# Reading the interface between a minibinder and ClpS

The target is the ATP-dependent Clp protease adapter protein ClpS from Helicobacter. Its site combines a helical surface, carrying both hydrophobic and charged side chains, with a largely looped stretch near the N-terminus. The binder is a 77-residue minibinder that meets this site with two helices.

Target sequence: MPDNRYNDYLDSTNFETLHEVEVAQPRLQEIILLNDDYTSVDFVITLLMRVFNKSMLDAQTITQFVHNTGEGSCGVYPYDIAELKFSIATNFIRESGMPLRLVLRDVV

Starting binder sequence: SEELKREISEEFNRFMDETIKRFFELILELPQEVERYAHETGDEEEAERIVRKLAKIVNEFMRTMRELNDAMDELLA

Folding the sequences together gives this model.
């Protein structure tokens, strides 16, 4: 059997096209960063600054919050922008080899 | 043959790695740059429209990569 290492990655970023919903109302999603014991602090700070446009100070604060509480917000965006940033961040994480996980959550 | 299937799979994986990497290298900073431009010029509505179009392009790219991966899995099954 060939080794297909892309199934989980490609599945995690395969979003539906919501053209009709996009026209009607903007839905907000939050991108949540989950803590783990293996991803370096420097990588998390870099991700937050480069993909989520955080200042160095904000990225450091968020990183510490994630460490202390188990998870933290990268930001809240309209769903299509959230999916874009999620896709970019997920690829950035994949290229690094870090086990860092992100999730999308609807804002109620 | 199984040896040929393994060689094809290795070439396909290299193609996938290079293609996805190159694509995201091009777009890594782009939403941030567009958002910064809008803040500096006050043209936030146009910047949002551009970022939304980019979002659609990225989603289409990822779907294409998924379709290609599925096709390769079927070929090598």
């Amino acid at each position: 059997m060939p080794d297909n290492r892309y199934n989980d990655y490609l599945d995690s970023t395969n979003f539906e096209t919501l053209h009709e919903v996009e026209v009607a109302q903007p839905r907000l999603q939050e991108i949540i960063l989950l803590n783990d014991d293996y991803t370096s602090v420097d990588f998390v700070i870099t991700l937050l600054m480069r993909v989520f446009n955080k200042s160095m100070l904000d990225a450091q604060t968020i990183t510490q919050f994630v460490h202390n509480t188990g998870e933290g917000s990268c930001g809240v965006y309209p769903y299509d922008i959230a999916e874009l940033k999620f896709s970019i961040a997920t690829n950035f994480i994949r290229e690094s080899g870090m086990p860092l996980r992100l999730v999308l959550r609807d804002v109620v | 043959s199984e040896e040929l299937k393994r060689e094809i799979s290795e070439e396909f994986n290299r193609f996938m790695d290079e293609t996805i990497k190159r694509f995201f290298e091009l777009i890594l900073e782009l939403p941030q740059e567009v958002e910064r431009y809008a803040h500096e010029t006050g043209d936030e509505e146009e910047a949002e429209r551009i970022v939304r179009k980019l979002a659609k392009i990225v989603n289409e790219f990822m779907r294409t990569m998924r379709e290609l991966n599925d096709a390769m899995d079927e070929l090598l099954a």

Every structure and binding outcome here comes from computation, with none measured by experiment. Each design is made from the incumbent, the best design so far, and compared with it.

## Polar positions around the target's helices

Problem 1. On binder helix 2, N59 grazes target F15 and E83, while M62 rests against target Y9. What does N59R/M62K do?

Solution. The modelled interface improves, and this design becomes the incumbent. R59 forms a salt bridge with target E83, and K62 contacts target L10 and hydrogen-bonds to S87. Long, basic side chains plausibly suit these oxygen-bearing partners, though neither mutation is tested alone.

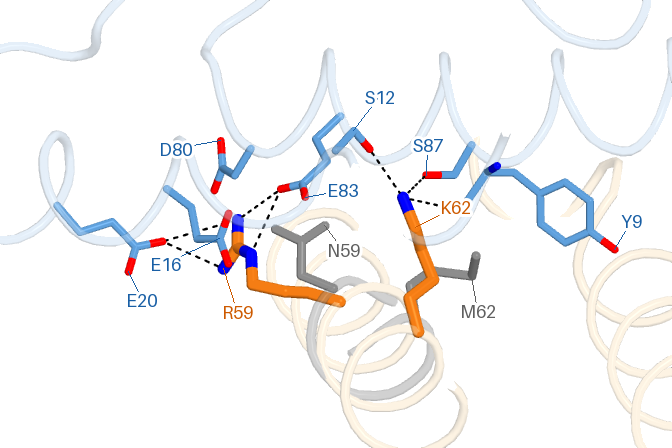
N59R/M62K near target Y9, E83 and S87, with old side chains gray, new ones orange and target residues blue. Throughout, dashed lines are the polar contacts of just the one model drawn; the text goes by what most predictions agree on, which may be fewer bonds.

Problem 2. On binder helix 1, K21 lies against target E95, and E29 forms a salt bridge with target R50. How does K21R/E29R fare?

Solution. It is predicted to be strongly deleterious. The binder cannot be placed reliably, so there are no new contacts to read. Reversing the charge beside target R50 may cause repulsion.

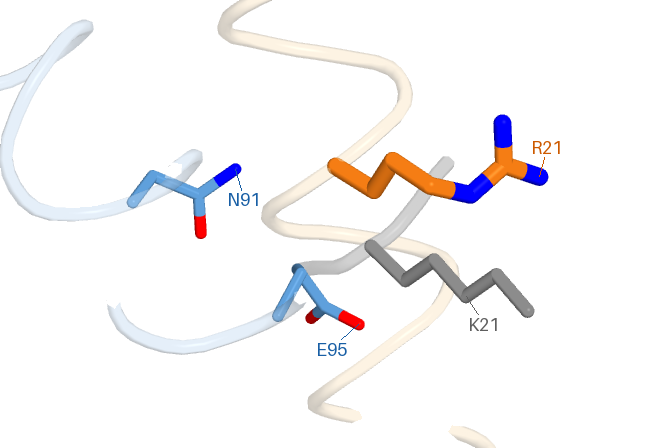
K21R beside target N91 and E95.

Problem 3. Binder E29 pairs with target R50, and binder D73 touches target P2 and D3. What follows from E29R/D73E?

Solution. The modelled interface deteriorates sharply, again without a trustworthy pose. E29R, shared with the previous design, is the natural suspect, but its partner mutations may contribute.

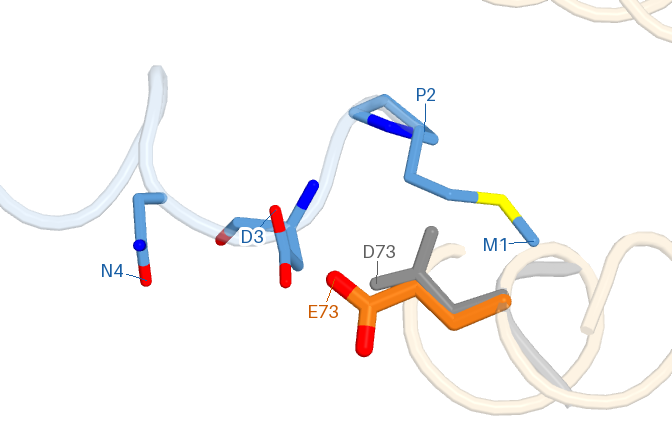
D73E near target P2, D3 and N4, with the variant laid onto the earlier design's pose.

## The central patch and its neighbours

Problem 4. Binder P31 sits against target L84 and I88, while H39, also on helix 1, has no stable partner. What is the effect of P31V/H39E?

Solution. The pair is predicted to be beneficial and is carried forward. V31 only brushes target L84 and I88, as E39 does target N53, but binder L28 gains target R50 and I88, and binder E48 reaches target I81. Removing a proline may steady the helix. Binder E29 loses its salt bridge, which therefore seems dispensable.

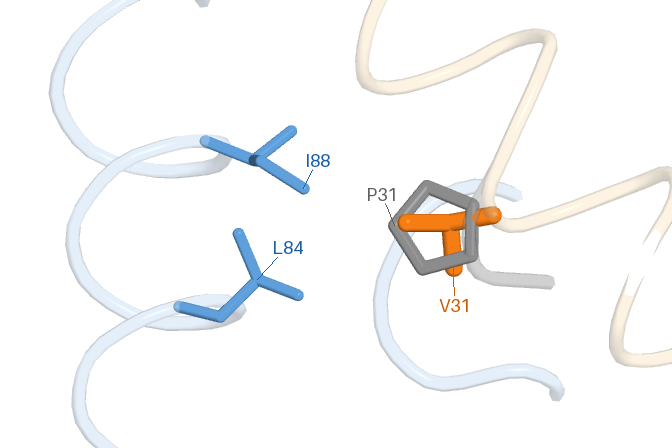
P31V beside target L84 and I88.

Problem 5. On binder helix 1, M16 leans on target Y6 and Q32 skims target R50. How does M16D/Q32F compare?

Solution. The modelled interface deteriorates greatly. Neither new residue holds a contact, the pose shifts, and binder L28 parts from target R50. A short, charged aspartate is probably a poor substitute for methionine against an aromatic ring, although Q32F may share the blame.

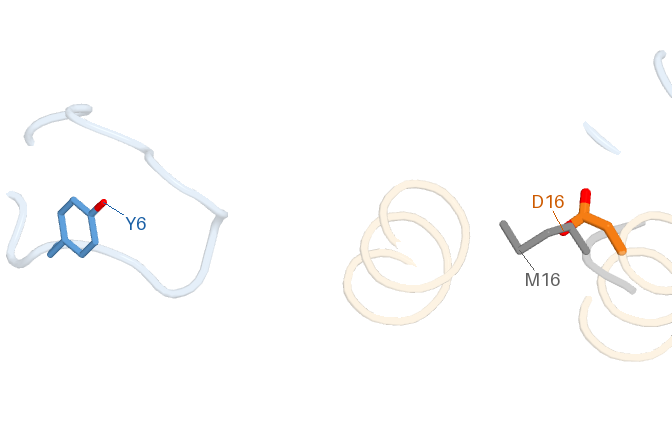
M16D beside target Y6.

Problem 6. Binder V51, on helix 2, contacts target I81. What happens with V51L?

Solution. This single mutation is predicted to be strongly beneficial and joins the incumbent. L51 touches both I81 and L84 of the target, so leucine's extra reach likely fills this hydrophobic patch better. Elsewhere, binder N13 adds a hydrogen bond to target Y6, while binder A55 leaves target L84.

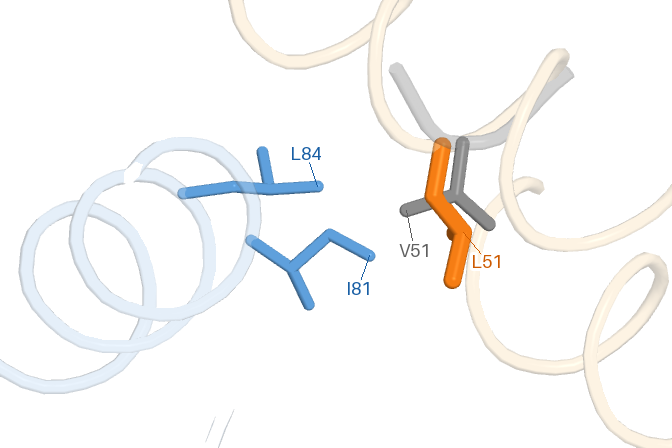
V51L beside target I81 and L84.

Problem 7. Binder M16 meets target Y6, and I27, further along helix 1, meets target I88. What does M16Y/I27L do?

Solution. The modelled interface deteriorates. L27 touches target L84 and I88, but Y16 finds no lasting partner. Binder N13 and D17 lose hydrogen bonds to target Y6, and D17 loses its salt bridge with target R5. The bulkier ring may unsettle the target's N-terminal loop.

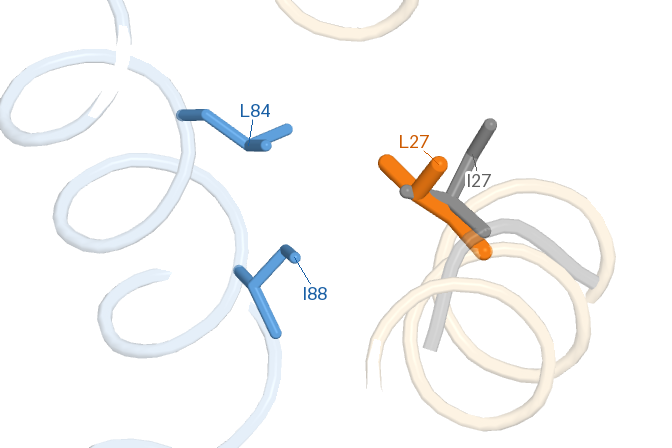
I27L beside target L84 and I88, with the old binder laid onto the new pose.

Problem 8. On binder helix 1, F12 makes no consistent contact, whereas L28 nestles among target R50, V51, I88 and F92. How does F12V/L28Y fare?

Solution. It is predicted to be deleterious. Y28 keeps only target R50 and I88, the pose shifts, and binder N13 and M16 let go of target Y6. Tyrosine may be too large for this niche. V12 remains unengaged but could affect the binder's own fold.

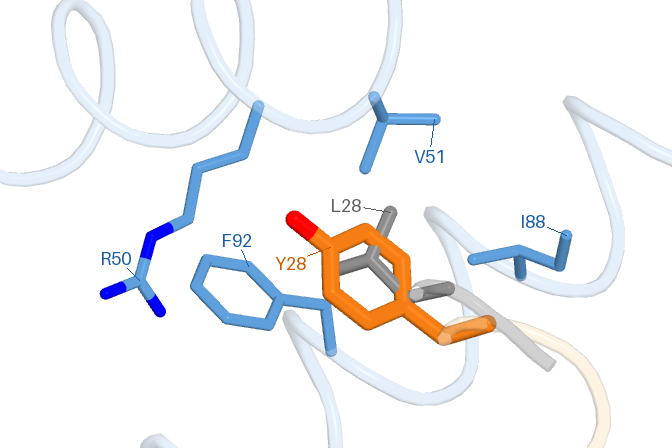
L28Y among target R50, V51, I88 and F92.

## The rims at target N53 and the N-terminal loop

Problem 9. Binder Q32 now hydrogen-bonds to the backbone of target R50. Binder E35, a turn away, touches target N53 and pairs with target K85. What follows from Q32Y/E35S?

Solution. The modelled interface deteriorates. Y32 holds no contact, and S35 scarcely reaches target N53. Losing the hydrogen bond and the salt bridge together is the likely cost.

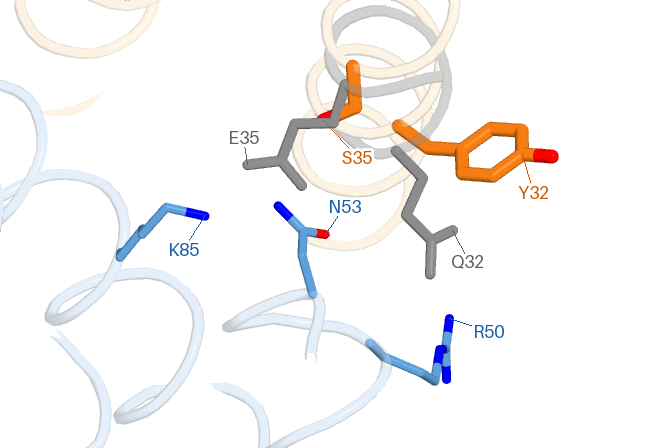
Q32Y/E35S near target R50, N53 and K85.

Problem 10. Binder N13, on helix 1, touches target R5 and hydrogen-bonds to target Y6, partly through backbone. What is the effect of N13Q?

Solution. The mutation is predicted to be neutral, and the incumbent stays. Q13 retains the backbone hydrogen bond to target Y6, suggesting that asparagine's other contacts add little.

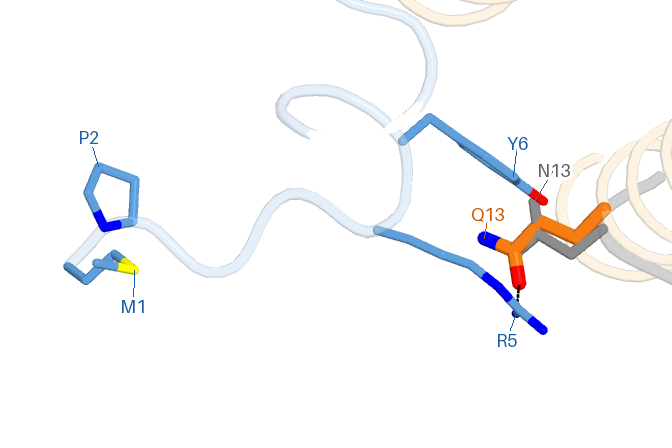
N13Q near target R5 and Y6.

Problem 11. Binder N13 engages target R5 and Y6, while D73, late in helix 2, sits near the like-charged target D3. What does N13R/D73K do?

Solution. The modelled interface holds roughly level, and neither mutation is kept. R13 preserves the backbone bond to target Y6 but approaches the positive target R5. K73 touches target P2 and hydrogen-bonds to N4, while binder D17 loses its bridge with target R5. Gains and losses may cancel.

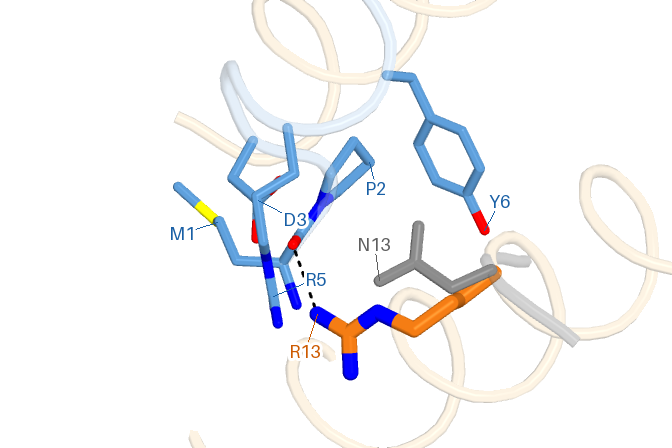
N13R near target D3, R5 and Y6.

Problem 12. In the incumbent, binder E39 hydrogen-bonds to target N53. How does E39Y compare?

Solution. It is predicted to be neutral and is not adopted. Y39 makes no persistent contact, so this peripheral hydrogen bond appears to matter little.

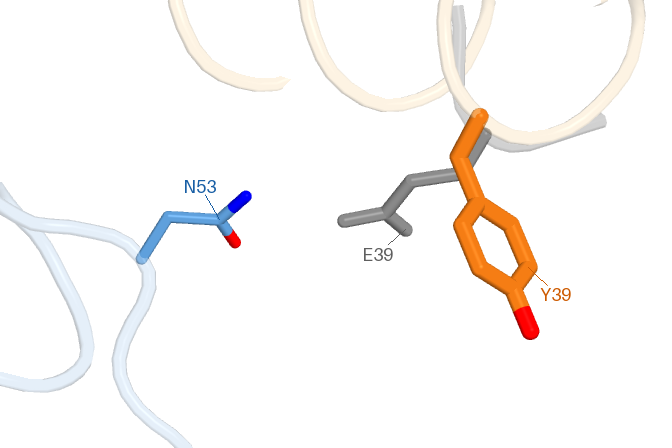
E39Y beside target N53.

Problem 13. Binder E35 engages target N53 and K85, and V58, on helix 2, rests on target L84. What happens with E35N/V58E?

Solution. The pair is predicted to be deleterious. N35 keeps target N53 but lacks the salt bridge to K85. E58 still touches target L84 and hydrogen-bonds to S87, yet lies near the negative target E83, which loses its bridge with binder R59. Either electrostatic change could be responsible.

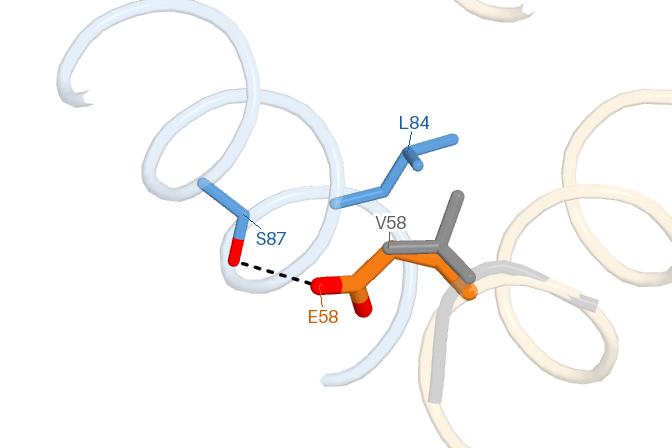
V58E beside target L84 and S87.

Problem 14. With binder N13 against target R5 and Y6, and binder D73 near target D3, what does N13W/D73L do?

Solution. The modelled interface deteriorates. W13 lies against target D3 and Y6 without hydrogen bonding, and L73 touches target P2. Glutamine and arginine both kept the backbone bond to target Y6 in neutral designs, so its loss is a plausible cause.

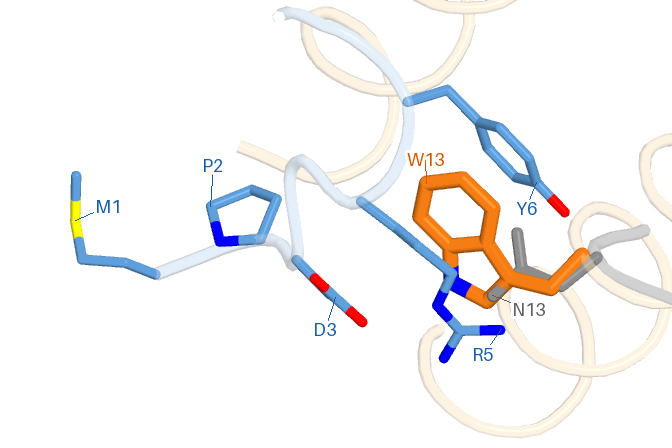
N13W near target D3, R5 and Y6.

## Along the faces of both binder helices

Problem 15. On helix 1, binder F24 covers target S87, I88 and N91, and binder L28 contacts target R50, V51, I88 and F92. How does F24R/L28V fare?

Solution. It is predicted to be strongly deleterious, and no dependable pose emerges. Introducing a charge while shortening the neighbouring leucine probably dismantles the hydrophobic centre of the interface.

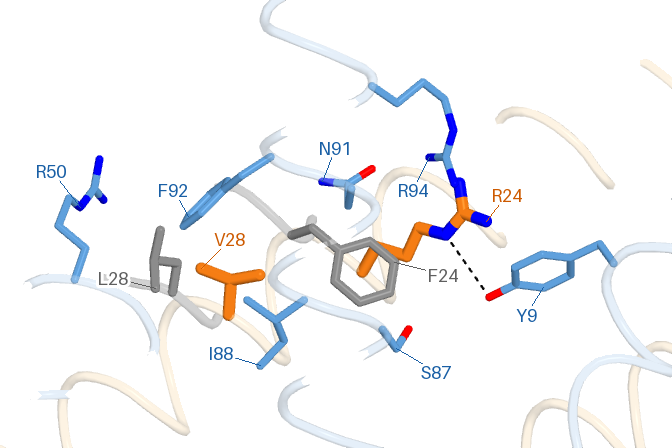
F24R/L28V near target R50, S87, I88, N91 and F92.

Problem 16. Binder F24 lays its ring across target S87, I88 and N91. What does F24P do on its own?

Solution. The modelled interface deteriorates severely. P24 touches target Y9, I88 and N91 but not S87, and binder L51 loses target L84. Proline offers less surface and lacks the amide hydrogen a helix uses, so both packing and helix shape likely suffer.

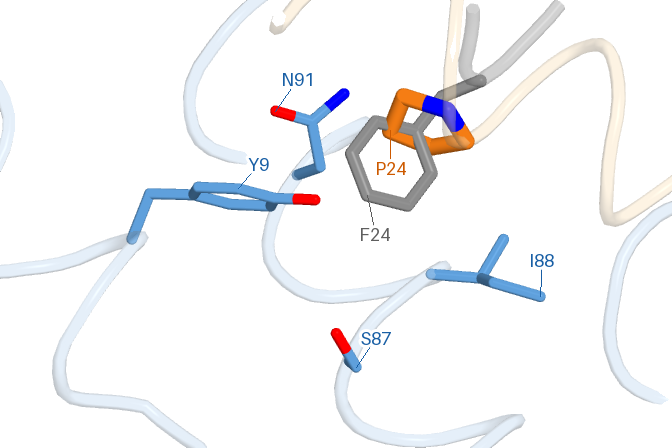
F24P near target Y9, S87, I88 and N91.

Problem 17. On binder helix 2, A55 abuts target D80, and R66 lightly brushes target L10, D11 and S12. What follows from A55E/R66S?

Solution. The prediction is strongly deleterious. E55 hydrogen-bonds to the backbone of target Y79 and D80 but brings its charge close to that aspartate, and S66 has no settled partner. The pose shifts, pulling binder N13 and M16 off target Y6. Repulsion and crowding at position 55 are plausible causes, though R66S may contribute.

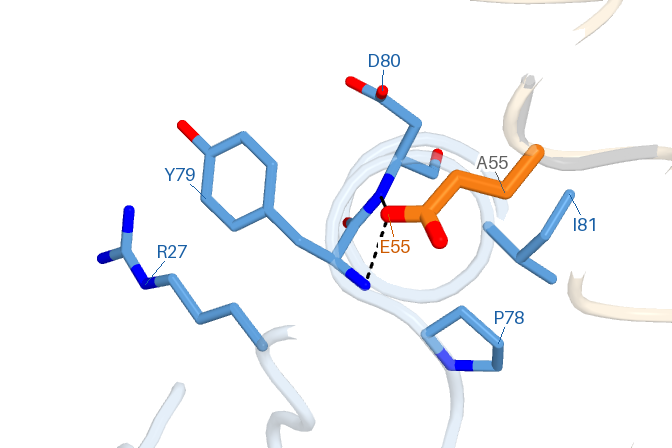
A55E near target P78, Y79 and D80, with the old binder laid onto the new pose.

Problem 18. Binder I20, on helix 1, contacts target Y6 and Y9, and E48, on helix 2, contacts target I81. What is the effect of I20V/E48L?

Solution. The modelled interface deteriorates greatly, and the binder takes a different pose. V20 keeps only target Y6, while L48 meets the target's L28 and P78. The shorter valine may loosen the hold on the loop, or the new leucine may favor another placement.

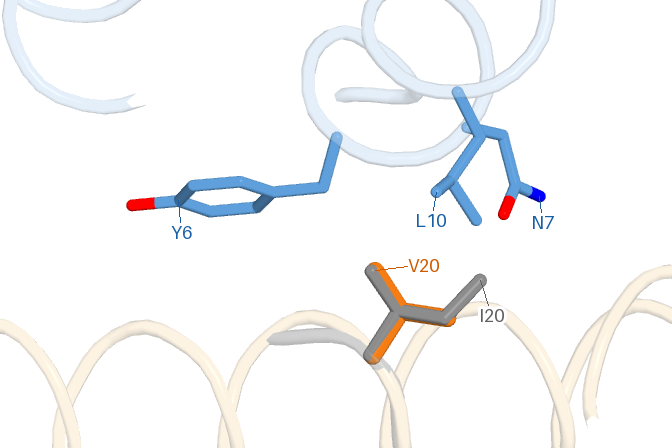
I20V near target Y6, N7 and L10, with the old binder laid onto the new pose.

Problem 19. Binder V58 sits against target L84. How does V58T compare?

Solution. It is predicted to be neutral, so the incumbent stands. T58 keeps target L84, probably because threonine shares valine's branched shape. Binder A55 replaces L51 against target L84, so that contact alone does not explain the gain from V51L.

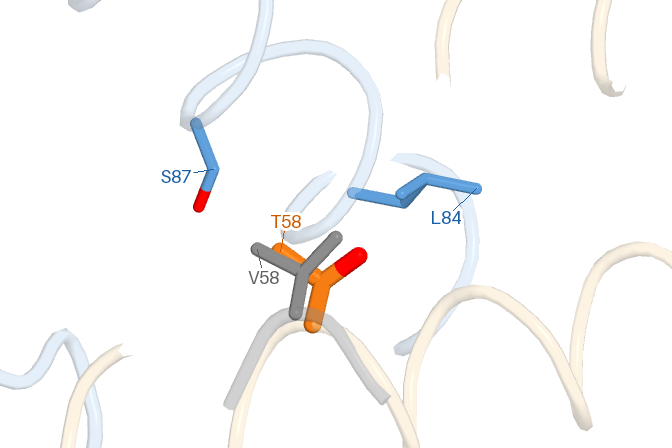
V58T beside target L84 and S87.

## The whole interface

The best overall is design 6, which carries P31V/H39E/V51L/N59R/M62K. Its modelled interface improves greatly on the start and is predicted with confidence.

Final binder sequence: SEELKREISEEFNRFMDETIKRFFELILELVQEVERYAEETGDEEEAERILRKLAKIVREFKRTMRELNDAMDELLA

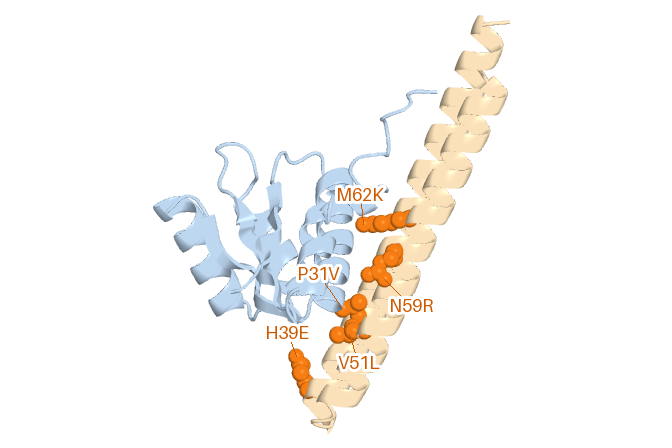
The final complex, with the target pale blue, the binder pale orange and side chains that differ from the start as orange spheres.

The predictions favor a hydrophobic centre: binder F24, I27 and L28 around target I88, leucine at binder position 51 over target I81 and L84, and a compact valine or threonine at 58. Against the target's N-terminal loop, they favor binder M16 and I20 on the tyrosines, D17 near target R5, and a residue at 13 that preserves the backbone bond to target Y6.

Around that centre they favor complementary polar groups, with binder E35, R52 and R59 facing target K85, D80 and E83, and binder Q32 and K62 supplying hydrogen bonds. Binder position 39 tolerates tyrosine in place of glutamate.

They disfavor proline at binder position 24. On the less certain evidence of paired mutations, they also disfavor proline at 31, arginine at 29, acidic residues at 16, 55 or 58, and large rings at 13, 16, 28 or 32.